The starting design is a helical minibinder of 80 residues, and its target is an HTH hxlR-type domain-containing protein.

Target sequence: MRKENSTNTINKKIINNICSTAHTLSVIGGRWKPSILWLLLDNKLRYNELRKAIPGISERVLVLQLRELENDQLVKRVIFPEVPPRVEYELTPLGRSMEVMLQHMTDWGAMHRKHSSKQVKELVTEDKA

Starting binder sequence: DQEYLEFALGFAYMLLFDVENSPEPDEEAIEFLEDAIERLEEIEEKGEIDEEDEELIEELSKRLVKEIRKFERRERRARQ

A model of the two together, with the target as the first chain:
């Protein structure tokens, strides 16, 4: 009895954690969304500023990413109907609530990049020995 | 002037995406936006902005403002 109840509880916790993590990735996963959110932490940005700050992103991809972030209530757009018209993007309070998580992701990424560089150097040195 | 080109082009892409994906897409707006993007990209590809290009950018920009206002009215009506 105890083992069966403990196993069911553990399985539910594992499934819930995996579903929540997967949900987070479904919202902000990919190459572009974390970078967009990170850039917006400091200030609101114009569309062209975002595009220039993210090397390799196309106009169509950037528009899609920003619209999806807006639909998920993480980003808000502000339109200025001047001539020429322009659009700016900023984080909502919900989007800003991701700051701590984004910082941890950045820190881990930097650490892993450094680790990968050491492994490449060690392989090259070992071959020469 | 380069900044104005970038503003207009980015805005046109944004609006085209919104119009194409609306419940009742405005086909006339889509046609204009696709043409505007093509013309603005031709200026960007040229690498230089002359007086004729500046006039075109301004003309397209005025129409872009009309199109966003039309889109916002259509969205408001659809929600009611």
């Amino acid at each position: 009895m105890r083992k069966e109840n403990s196993t069911n509880t553990i399985n539910k916790k594992i499934i819930n954690n995996i579903c929540s993590t997967a949900h987070t990735l479904s919202v902000i996963g990919g190459r572009w969304k974390p970078s967009i959110l990170w850039l917006l932490l400091d200030n609101k940005l114009r569309y062209n500023e975002l595009r220039k700050a993210i090397p390799g992103i196309s106009e169509r991809v950037l528009v899609l990413q920003l619209r999806e972030l807006e639909n998920d209530q993480l980003v808000k757009r502000v339109i200025f109907p001047e001539v020429p018209p322009r659009v700016e993007y900023e984080l909502t309070p919900l989007g800003r609530s991701m700051e701590v998580m984004l910082q941890h992701m950045t820190d881990w990424g930097a650490m892993h990049r450094k680790h990968s560089s050491k492994q490449v150097k060690e392989l090259v040195t070992e071959d020469k020995a | 002037d380069q900044e104005y080109l970038e503003f207009a082009l980015g805005f046109a892409y944004m609006l085209l995406f919104d119009v194409e994906n609306s419940p009742e897409p405005d086909e006339e707006a889509i046609e204009f936006l696709e043409d505007a993007i093509e013309r603005l990209e031709e200026i960007e590809e040229k690498g230089e902005i002359d007086e004729e290009d500046e006039e075109l950018i301004e003309e397209l920009s005025k129409r872009l403002v009309k199109e966003i206002r039309k889109f916002e009215r259509r969205e408001r009506r659809a929600r009611q």

The binder's first helix makes most of the contacts. It runs from the target's R46, N48 and K52, past the strand residues R77, I79, R86 and V87, to a target helix bearing E59, V63 and R67. The binder's third helix rests against the target's I79 and the loop from P81 to P85. All structures and binding effects here are model predictions and should not be taken as experimental results.

Each round makes substitutions in the best design so far and is compared with it. We begin with E41->K, which reverses a charge in the binder's second helix, at a position with no stable target contact. The predicted outcome for engagement of the target is a large loss. The model cannot place the variant with confidence, and the contacts do not explain why. The substitution is dropped.

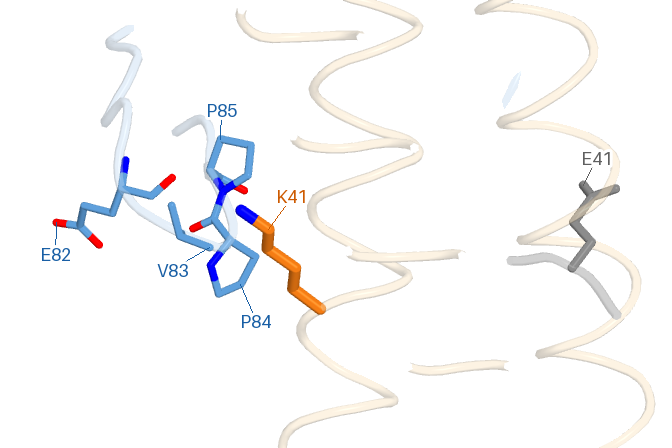
E41->K overlaid on the earlier pose near target E82, V83, P84 and P85, with the old side chain gray, the new one orange and target residues blue. Throughout, dashed lines are the polar contacts of just the one model drawn; the text counts only contacts that most of the models share.

Round 2 pairs F11->Y with M14->H in the first helix. The binder's F11 lies against target I79, P85 and R86, and its M14 against target R77, I79 and V87. My read on the pair is a large predicted loss in affinity. No reliable pose emerges. Both substitutions bring polar atoms to a largely hydrophobic patch, where burying them may be costly, but we cannot separate their effects.

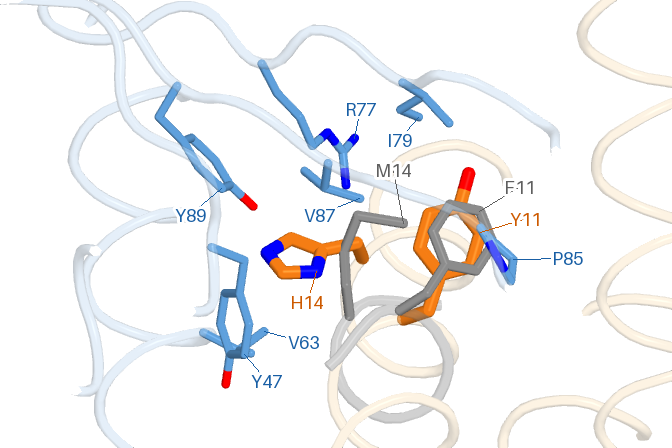
F11->Y and M14->H with target Y47, V63, R77, I79, P85, V87 and Y89.

Round 3 makes K66->R at a third-helix position that has no consistent contact with the target. The binder carrying it roughly matches the best design so far in predicted binding. The arginine finds no steady partner either, and it preserves the charge, so probably little changes at the interface. We keep the lysine.

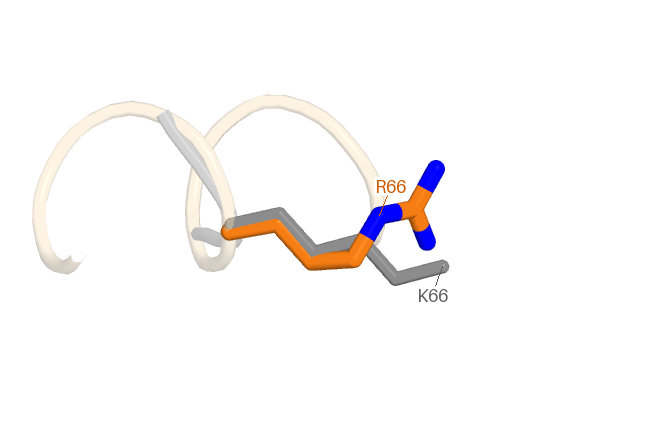
K66->R, with no target residue near enough to draw.

Round 4 tests F11->I alone, replacing the ring that meets target I79, P85 and R86. According to the prediction, this makes the binder much worse at holding the target. Its placement becomes uncertain. Isoleucine is hydrophobic too, so hydrophobicity alone seems insufficient: a shorter, branched side chain probably cannot cover the same surface as a flat ring.

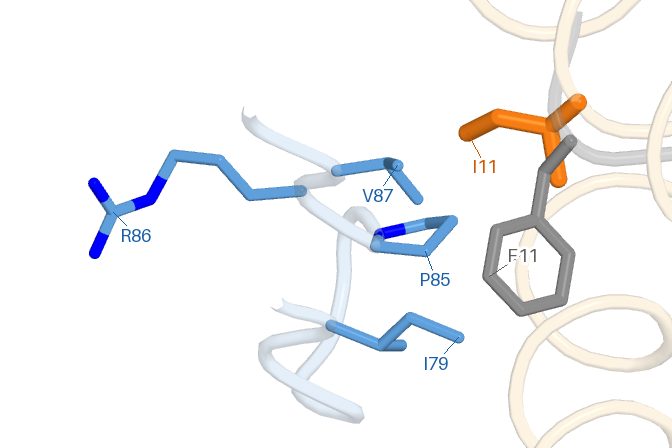
F11->I with target I79, P85, R86 and V87.

In round 5, D18->E lengthens a first-helix acid that forms salt bridges with target R67 and R77. Evaluated in the model, the substitution neither helps nor hurts binding appreciably. Glutamate keeps both bridges and also leans against the two arginines. These flexible partners can apparently accommodate either length of acid. The aspartate stays.

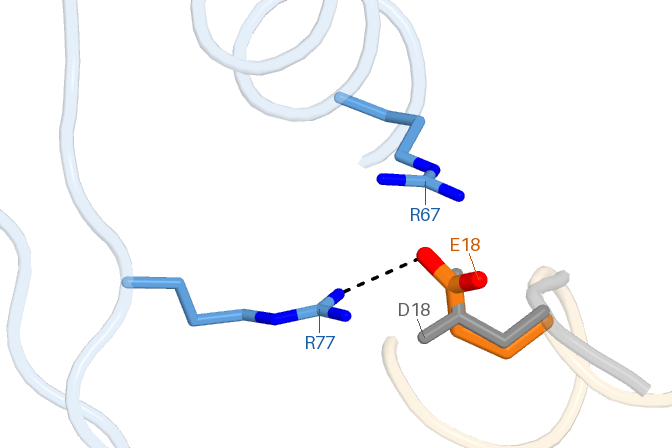
D18->E with target R67 and R77.

Round 6 makes E6->Y. The binder's glutamate rests against target N48, hydrogen bonds to it, and pairs with target K52. The computed outcome for target engagement is a severe loss. The variant has no dependable pose. Tyrosine cannot form the salt bridge, and its bulky ring may fit poorly at this polar site.

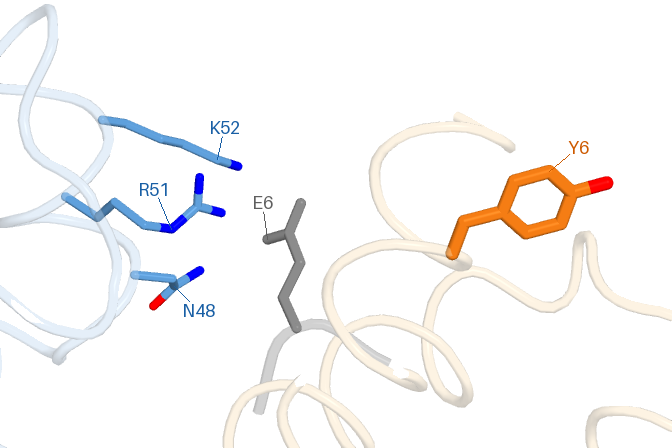
E6->Y overlaid on the earlier pose, with target N48, R51 and K52.

Round 7 makes K62->M in the third helix, where the lysine touches target V83. My read from the model is probably no real difference in affinity. Methionine touches V83 as well, which suggests that the contact uses the nonpolar stem of lysine and does not need its charge. The substitution is not carried forward.

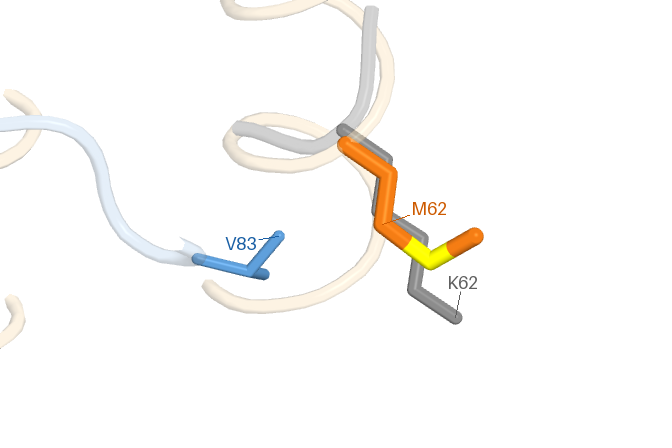
K62->M with target V83.

Round 8 makes Y13->F, removing only the hydroxyl from a binder ring that lies against target E59 and R60. This binder is predicted to fall far short of the best design so far. The model no longer settles on a pose. The hydroxyl may suit those charged neighbours, although the tyrosine shows no hydrogen bond to them, so the contacts leave the size of the loss unexplained.

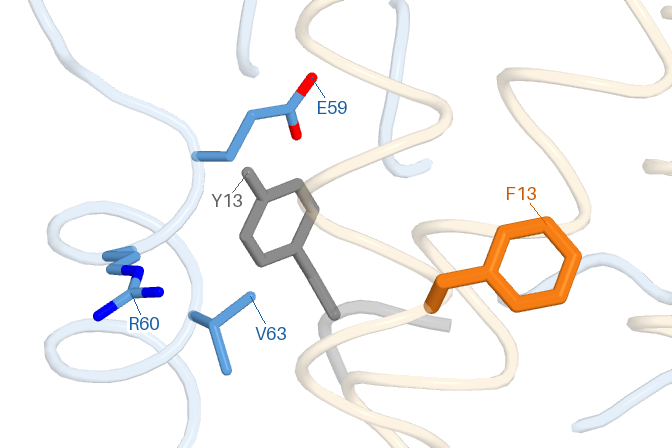
Y13->F overlaid on the earlier pose, with target E59, R60 and V63.

Round 9 combines Y4->F and D18->V. The binder's Y4 sits against target P84, while its D18 bridges target R67 and R77. According to the prediction, the pair leaves the binder far less able to hold the target. There is no trustworthy pose to inspect. Valine cannot pair with arginine, which is a plausible cause, but the change at position 4 may contribute.

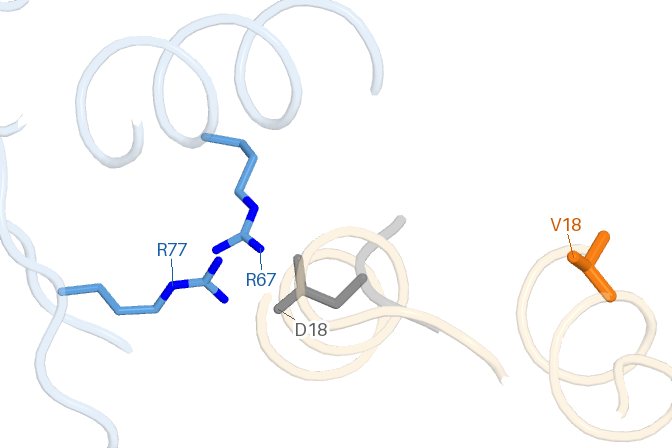
D18->V overlaid on the earlier pose, with target R67 and R77.

Round 10 makes D18->V together with I68->T and E72->D. The binder's D18 pairs with the same arginines, its I68 touches target I79, and its E72 has no lasting contact. In the computed evaluation, the combination hurts binding badly. Again the placement is unresolved. Besides removing the acid at 18, it puts a smaller, more polar residue at a hydrophobic contact, and either could be responsible.

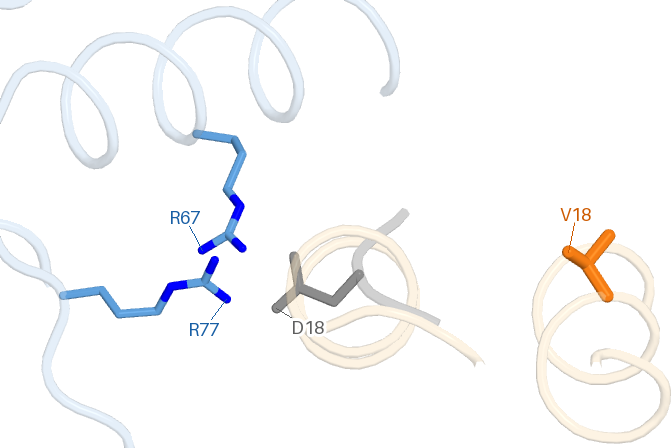
D18->V on the earlier design's pose, beside target R67 and R77.

Round 11 pairs Y13->W with L64->V. The binder's Y13 meets target E59 and R60, and the binder's L64 meets target P85. The predicted outcome for engagement is a steep decline. No convincing pose is found. Tryptophan is larger and lacks the hydroxyl, while valine reaches less far than leucine and is less favorable in a helix. The round cannot tell us which matters more.

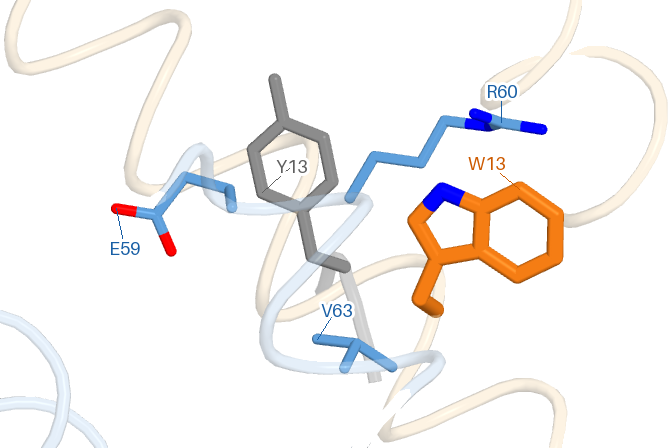
Y13->W with target E59, R60 and V63.

Round 12 makes E3->R near the binder's N-terminus, where the glutamate forms a salt bridge with target R46. I read the prediction as a major loss in affinity. The model cannot position this variant reliably. The likely reason is electrostatic: an attractive pair gives way to two positive side chains facing each other.

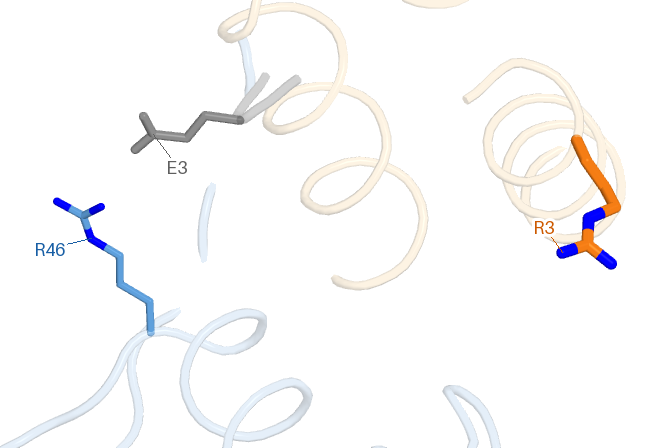
E3->R overlaid on the earlier pose, with target R46.

Round 13 combines A8->S and D18->L. The binder's A8 only grazes target P84 and P85, while its D18 pairs with target R67 and R77. The resulting binder greatly underperforms the best design so far in modelled binding. Its pose is uncertain. Every variant with a hydrophobic residue at 18 has fared badly, whereas glutamate is tolerated. That points to a need for negative charge, though each of those variants carries other substitutions.

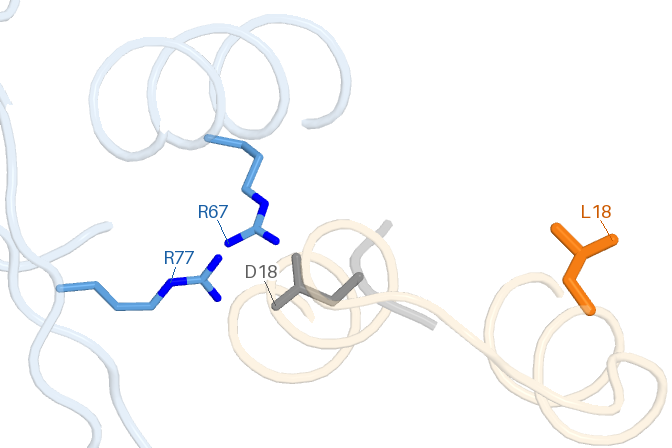
D18->L overlaid on the earlier pose, with target R67 and R77.

Round 14 makes E6->D, S61->E and K62->R. The binder's E6 engages target N48 and K52, its S61 touches target P84, and its K62 touches target V83. The prediction is that this set makes the binder much worse at holding the target. No clear pose remains. A larger, charged residue at 61 might crowd the target's loop, but none of the substitutions is isolated.

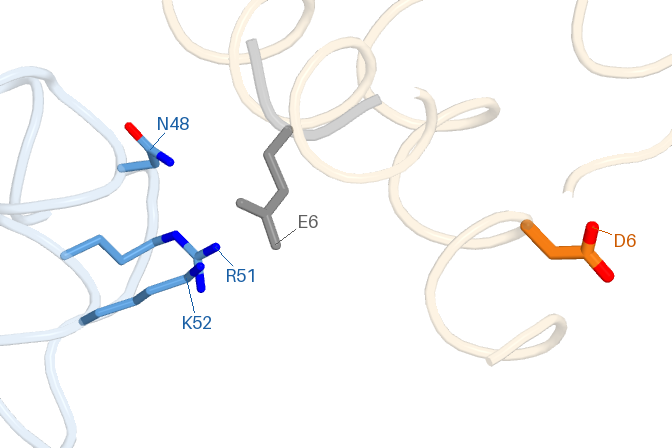
E6->D overlaid on the earlier pose, with target N48, R51 and K52.

Round 15 makes Y4->D, E6->D and E44->R. The binder's Y4 contacts target P84, its E6 contacts target N48 and K52, and its E44, in the second helix, has no steady partner. Evaluated in the model, this combination helps binding, and it becomes the best design so far.

The binder's D4 still touches P84, and its D6 keeps the N48 contact and K52 salt bridge, though without the hydrogen bond. Its R44 gains a salt bridge to target E59, while also approaching the like-charged target R51. The new bridge and the added acid at 4 may both help, but the credit belongs to the set. Notice that E6->D also appears in round 14, so its companions evidently matter.

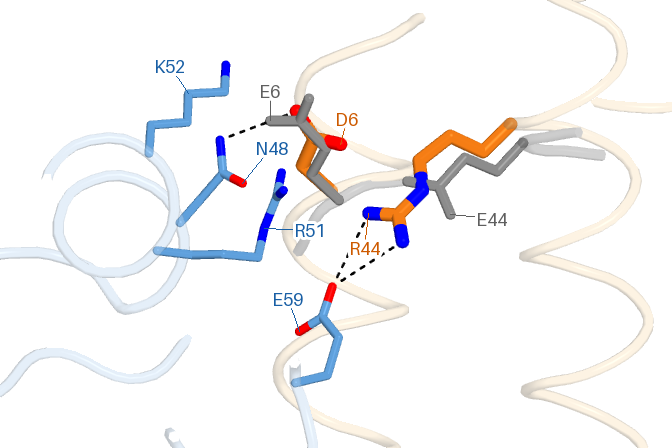
E6->D and E44->R with target N48, R51, K52 and E59.

Round 16 adds F7->D to that design, in which the binder's F7 lies against target R46, P84 and R86. The predicted outcome for engagement of the target is an improvement, and we carry it forward. Aspartate gives up P84, stays against R86 and forms a salt bridge with R46. Elsewhere, the binder's Y13 regains contact with target R60. A site flanked by arginines probably suits a negative charge better than a hydrophobic ring.

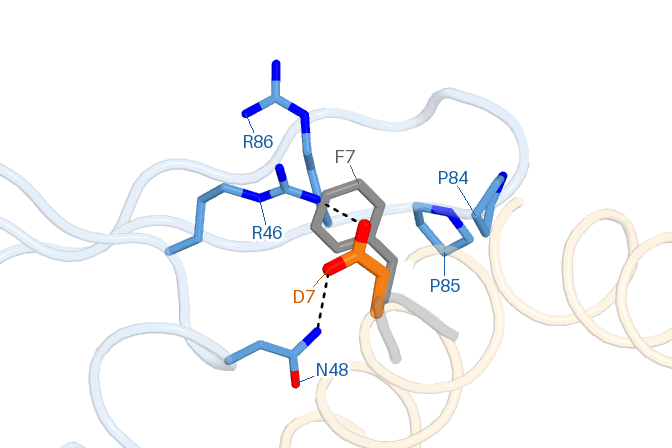
F7->D with target R46, N48, P84, P85 and R86.

Round 17 makes A8->N, where the binder's alanine just brushes target P84 and P85. My read on the prediction is little or no change in affinity. Asparagine makes the same glancing contact, and the binder's Y13 loses touch with target R60. Position 8 seems too peripheral for this polar group to add anything, and we keep alanine.

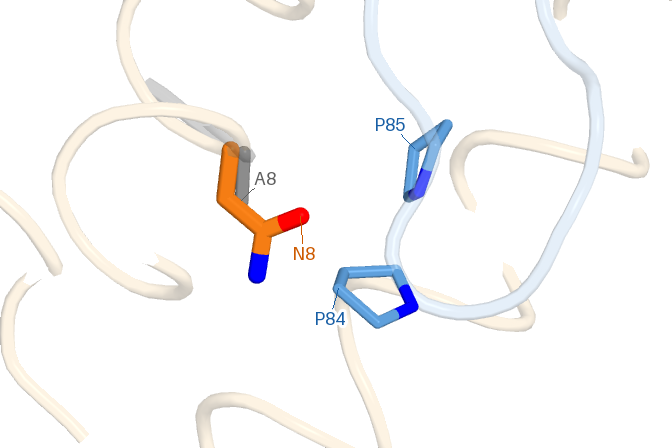
A8->N with target P84 and P85.

Round 18 pairs F17->D with I68->Y. The binder's F17 rests on target V63, L64 and R67, and its I68 on target I79. The binder carrying both outperforms the best design so far in predicted binding, and both are kept.

The binder's D17 loses target L64 but still touches V63 and R67, and it forms a salt bridge with R67. Its neighbour D18 gives up that arginine and keeps target R77, while the binder's Y68 maintains the contact with target I79. Giving each arginine its own acid may help, as may the broader ring at 68, but we cannot divide the gain between them.

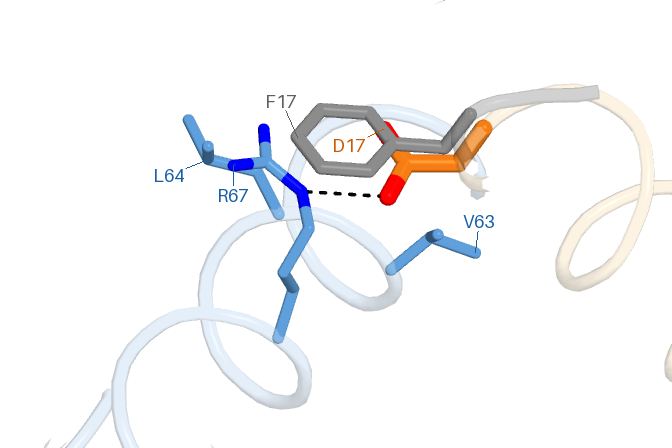
F17->D with target V63, L64 and R67.

The best design overall is the one from round 18, carrying Y4->D, E6->D, F7->D, F17->D, E44->R and I68->Y. It is predicted to bind far better than the starting design, and the model is confident of its interface.

Final binder sequence: DQEDLDDALGFAYMLLDDVENSPEPDEEAIEFLEDAIERLEEIREKGEIDEEDEELIEELSKRLVKEYRKFERRERRARQ

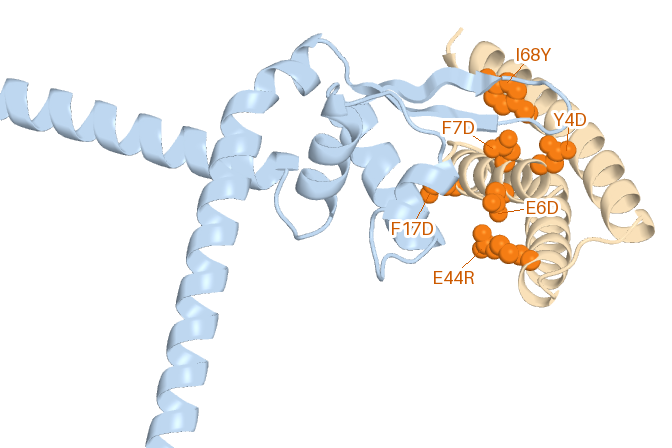
The whole final complex, with the target pale blue, the binder pale orange and the side chains that differ from the start as orange spheres.

For this target, the predictions favor a hydrophobic center bordered by acids. At the center, the binder's F11 and M14 cover the target surface around I79, P85 and V87, with phenylalanine clearly preferred over isoleucine at 11. Binder L64, V65 and Y68 extend that cover from the third helix. Position 62 accepts lysine or methionine against target V83.

Around this center, the favored binder has acids at 3 and 7 for target R46, at 6 for K52, at 17 for R67 and at 18 for R77. It keeps tyrosine at 13 beside target E59, which also pairs with the binder's R44. The support is most direct at 3, 6, 7, 11 and 13, where single substitutions shift the prediction. The choices at 4, 17, 44 and 68 are supported only in combination.

The predictions argue against a positive charge at binder position 3, tyrosine at 6 and removal of the hydroxyl at 13. Less directly, they disfavor hydrophobic residues at 18 and added polarity at 11 and 14 together. They also disfavor lysine at 41, a reminder that a position with no stable target contact is not necessarily free to change.